# Binding a DUF2018 domain-containing protein with an antibody Fv

A tyrosine on a loop of the target, a DUF2018 domain-containing protein, meets both the heavy chain (HC) and the light chain (LC) of this antibody Fv. Around it lie more loop residues and several acidic side chains on helices.

Target: MITFNFDKEYTTTPYARNEEHDKEKNGKDFEENYLSKWINEKREVLIKVDNLELPFSDSFVDASFCKLIRQDKELFNKYIKIDDKTEDEKDLLNTIKEVLARQ

Starting design: VH: EVQLVESGGGLVKPGGSLRLSCAASGFTFSEYWMHWVRQTPEKRLEWVATIWKTGKYKYFPDSVKGRFTISRDNAKNSLYLQMNSLRAEDTAVYYCARGPDDYEPRLLFAMLVWGQGTTVTVSS VL: DIVMTQTPLSLSVTPGQPASISCKSSQRLNNDKVYEGLNWYLQKPGQSPQLLIYYVSNRFSGVPDRFSGSGSGTDFTLKISRVEAEDVGVYYCMQSTPGSFTFGGGTKVEIK

Every structure and binding outcome here is computed rather than measured. Binder residues carry HC or LC, and unprefixed residues are the target's. Numbering runs sequentially along each chain.

## The CDR-H3 face

Q: Is HC P105->W + LC F101->S a good or bad idea for binding?

A: A good idea: predicted affinity rises, and this becomes the running best. Proline touches only Y15, whereas the broad tryptophan ring also reaches R17, H21 and S59. LC position 101 makes no lasting contact either way, though the mutations are not tested separately.

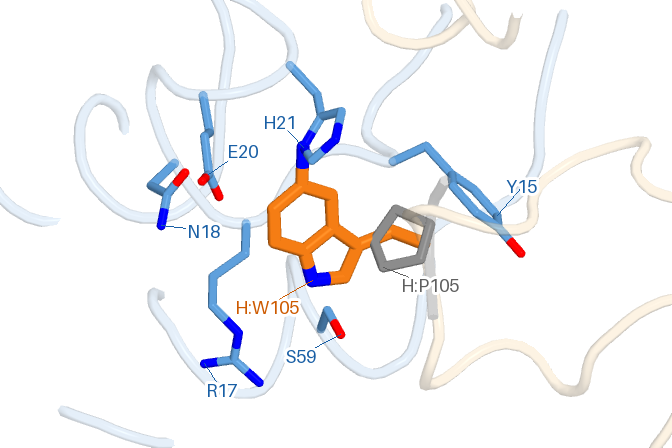
HC P105->W, with the old side chain gray, the new one orange, and target residues including Y15, R17, H21 and S59 blue. Throughout, dashed lines are the polar contacts of just the one model drawn; the text goes by what most predictions agree on, which may be fewer bonds.

Q: What happens to binding with HC D102->G?

A: It is predicted to fall sharply. Aspartate hydrogen-bonds to Y15 and rests against Y15, S57 and D58, while glycine only grazes D58. HC W33 also loses Y15, suggesting that the aspartate helps position this tyrosine.

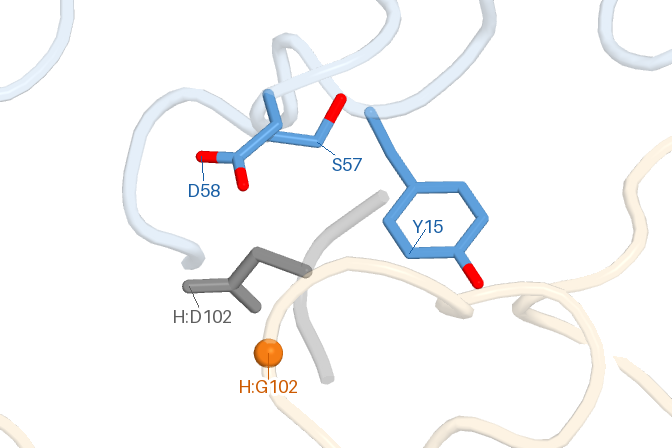
HC D102->G beside Y15, S57 and D58.

Q: Is HC L108->P predicted to be the better binder?

A: No, it is predicted to be worse. Proline still touches Y15, as leucine does, but HC W33 and HC D102 lose their hydrogen bonds to it. Proline's constrained backbone may distort CDR-H3.

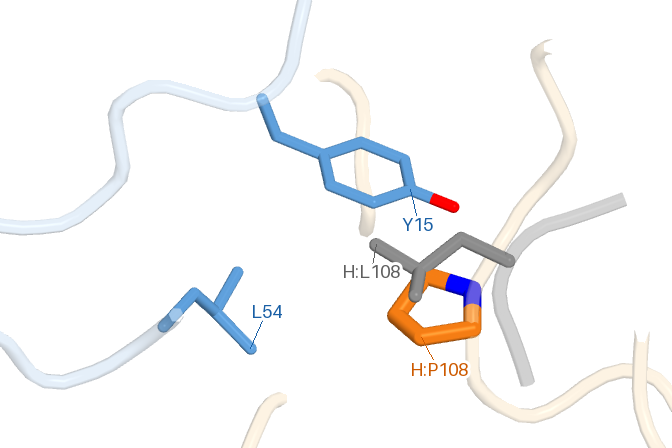
HC L108->P beside Y15 and L54.

## Along the target's loops

Q: Does HC Y59->N weaken the interaction?

A: Yes, greatly, in the model. This CDR-H2 tyrosine hydrogen-bonds to the backbone of E53. Asparagine hardly touches E53 and is probably too short to make that bond.

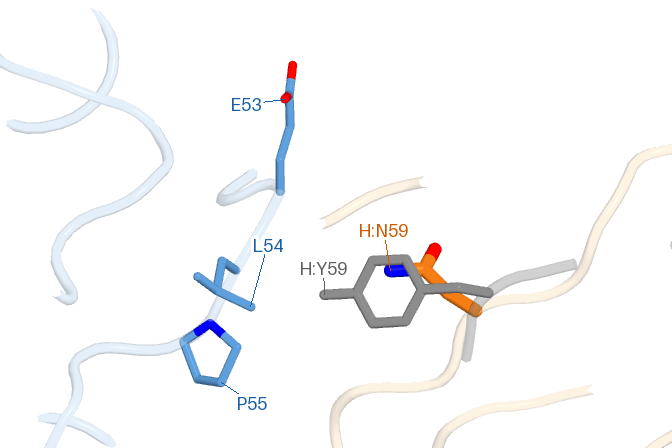
HC Y59->N beside E53, L54 and P55.

Q: How does HC W105->P + LC D32->K look for binding?

A: Poor: predicted binding deteriorates. Proline keeps Y15 but gives up R17, H21 and S59. In CDR-L1, aspartate's contact with K23 gives way to a lysine that merely brushes H21, D22 and K23. Either loss could contribute.

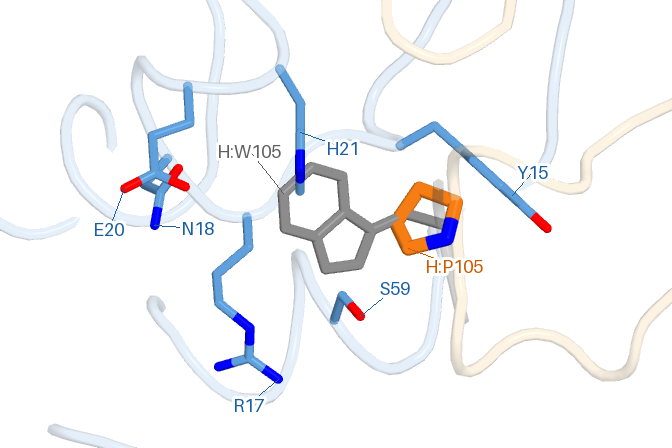
HC W105->P beside Y15, R17, H21 and S59.

Q: Is HC W105->L + HC F109->L a good or bad idea for binding?

A: A bad idea: predicted binding drops steeply. HC L105 touches Y15, A16 and H21 but misses R17 and S59, and HC L109 loses phenylalanine's contact with L54. Leucine may be too small at either or both positions.

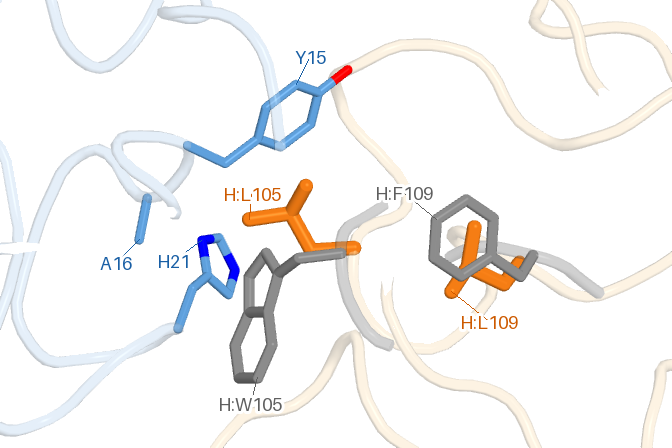
HC W105->L + HC F109->L near Y15, A16 and H21, with the old binder overlaid on the new pose.

Q: What happens to binding with LC D32->E?

A: It is expected to go down. The longer glutamate leaves K23 and only skims D22, while LC V34 loses its backbone hydrogen bond with H21. Charge is unchanged, so fit is the likelier cause.

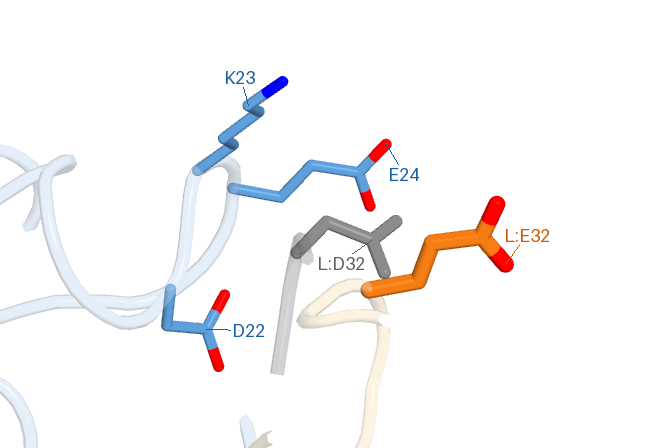
LC D32->E beside D22, K23 and E24.

Q: Is HC L108->H + HC F109->W predicted to be the better binder?

A: No, it is predicted to be far worse. Tryptophan retains the contact with L54, but histidine loses leucine's contact with Y15. Hydrogen bonds to Y15 from HC W33 and HC D102 also vanish. Added polarity, added bulk or both may be responsible.

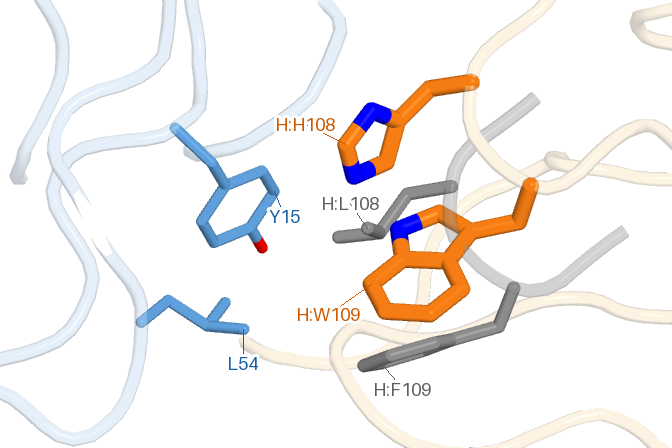
HC L108->H + HC F109->W beside Y15 and L54.

## The acidic helices and their surroundings

Q: Does HC D102->Q weaken the interaction?

A: Yes, the modelled interaction is much weaker. Glutamine removes a like-charge pairing with D58, but it loses Y15 and S57 and only grazes D58 and R102. The binder also shifts on the target. Holding Y15 appears to outweigh relieving the repulsion.

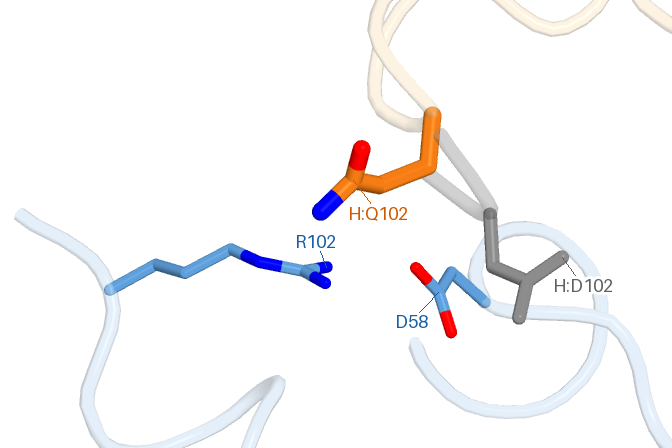
HC D102->Q near D58 and R102, with the old binder overlaid on the new pose.

Q: How does HC K56->R look for binding?

A: Very promising: predicted binding improves greatly, and the mutation joins the running best. Both side chains form salt bridges from CDR-H2 to D88 and D91, but arginine also lies against these residues and E87. Its flat guanidinium group probably fits the acidic helix more closely.

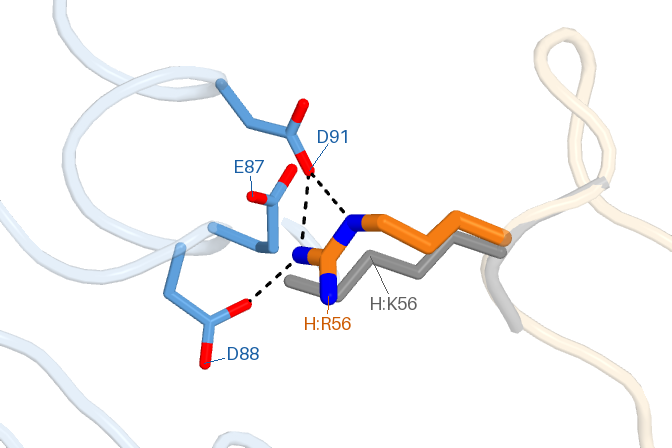
HC K56->R beside E87, D88 and D91.

Q: Is HC D101->L a good or bad idea for binding?

A: A bad idea: computed binding drops. Neither side chain does more than brush Y15, so the effect seems indirect. Neighboring HC D102 trades its side-chain hydrogen bond to Y15 for a backbone one and loses its packing against Y15 and S57.

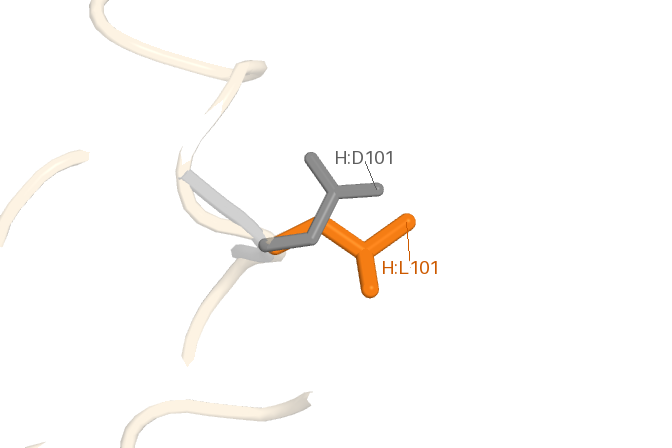
HC D101->L, with no target residue near enough to draw.

Q: What happens to binding with HC K53->H + HC D102->K?

A: It is predicted to fall a long way. Histidine loses the salt bridge from HC K53 to D58. The new lysine pairs with D58 instead, but it gives up Y15 and sits near positively charged R102. That pairing apparently cannot offset the combined losses.

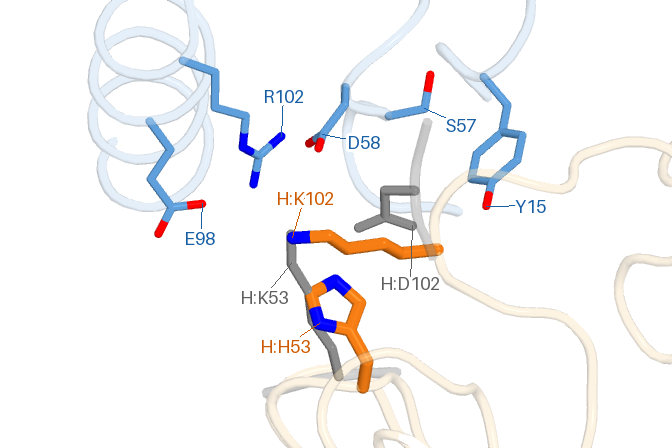
HC K53->H + HC D102->K beside Y15, S57, D58 and R102.

## Around the rim of the site

Q: Is HC Y59->E predicted to be the better binder?

A: No, it is predicted to be much worse. Glutamate loses the backbone hydrogen bond to E53 and finds no stable partner. E53 may repel it, but neutral asparagine also fares badly, so losing tyrosine's reach better explains both.

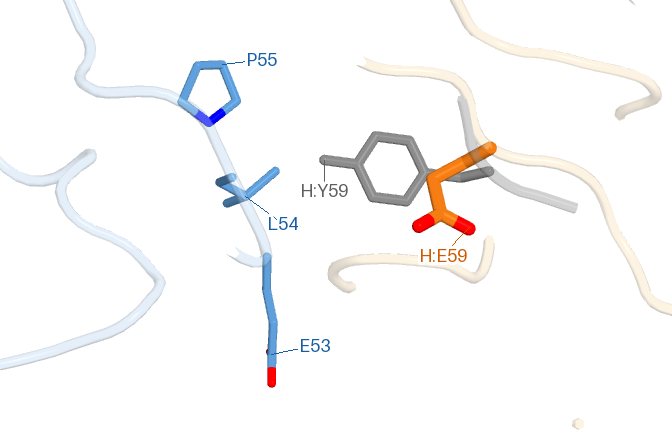
HC Y59->E beside E53, L54 and P55.

Q: Does HC D102->Q + LC Y35->V weaken the interaction?

A: Yes, the predicted interaction weakens. Glutamine keeps only D58 among aspartate's partners. Valine gives up tyrosine's contact with L54 but touches Y15 and makes a backbone hydrogen bond to it. Whether this compensates is unclear, because glutamine alone is compared with a different running best.

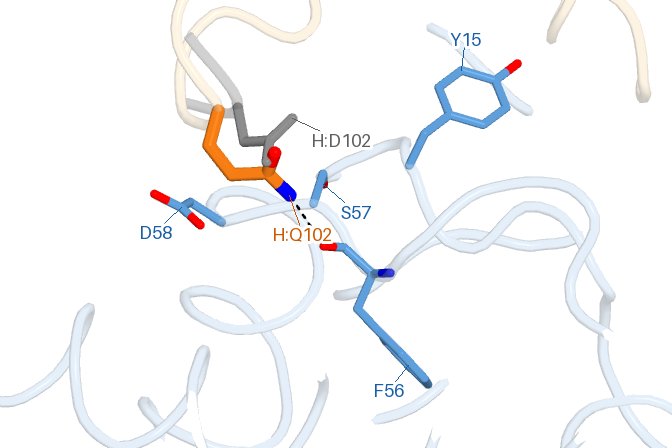
HC D102->Q beside Y15, F56, S57 and D58.

Q: How does HC R106->N + LC P98->N look for binding?

A: Poor, with modelled binding reduced. HC N106 still touches H21 but lacks the charge for arginine's salt bridge to E20. In CDR-L3, LC N98 loses proline's contact with L54. The two effects cannot be separated.

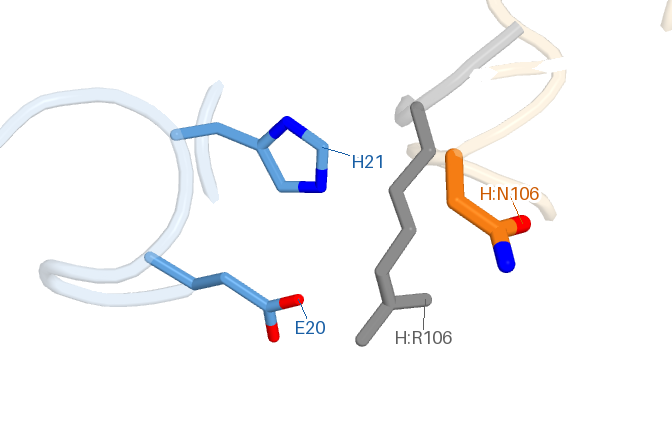
HC R106->N beside E20 and H21.

Q: Is HC Y103->W a good or bad idea for binding?

A: A good idea: predicted affinity rises, and this design becomes the running best. The CDR-H3 tryptophan keeps the contact with D58 and the backbone hydrogen bond to S59. It adds a hydrogen bond to D58 and reaches D62 and V99, suggesting that the larger ring covers this helical surface better.

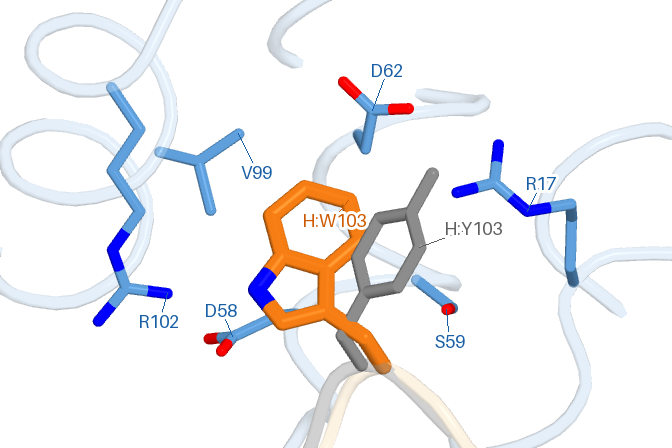
HC Y103->W beside D58, S59, D62 and V99.

## The whole interface

The best design overall carries HC K56->R + HC Y103->W + HC P105->W + LC F101->S and is predicted to bind far better than the start, with a confidently modelled interface.

Final design: VH: EVQLVESGGGLVKPGGSLRLSCAASGFTFSEYWMHWVRQTPEKRLEWVATIWKTGRYKYFPDSVKGRFTISRDNAKNSLYLQMNSLRAEDTAVYYCARGPDDWEWRLLFAMLVWGQGTTVTVSS VL: DIVMTQTPLSLSVTPGQPASISCKSSQRLNNDKVYEGLNWYLQKPGQSPQLLIYYVSNRFSGVPDRFSGSGSGTDFTLKISRVEAEDVGVYYCMQSTPGSSTFGGGTKVEIK

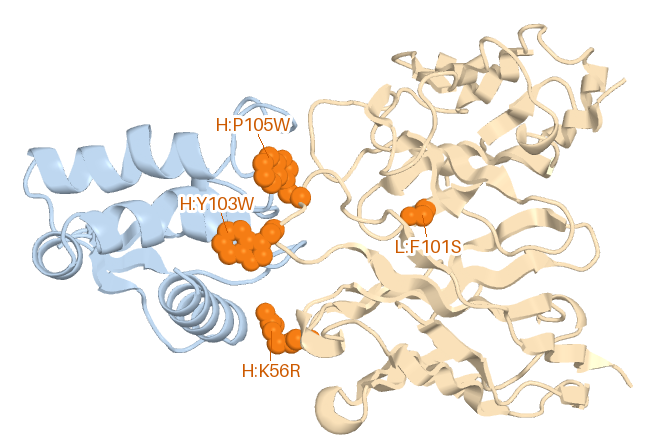
The final complex, with the target pale blue, the binder pale orange, and side chains that differ from the start as orange spheres.

The predictions favor a binder that surrounds Y15, with hydrogen bonds from HC W33 and HC D102 and nonpolar packing from HC W105 and HC L108. Along L52 to P55, they favor the aromatic set of HC Y57, HC Y59 and HC F109. The acidic residues are best met by HC R56 at D88 and D91, HC K53 and HC W103 at D58, and HC R106 at E20. Support for HC K53, HC W105, HC R106 and HC F109 comes from paired mutations, while HC W33 and HC Y57 are judged on contacts alone.

The predictions disfavor replacing HC D102, despite the like charge beside it, and shortening HC Y59. They also weigh against proline at HC 108, leucine at HC 101 and glutamate at LC 32, each of which disturbs hydrogen bonds that other binder residues make with the target.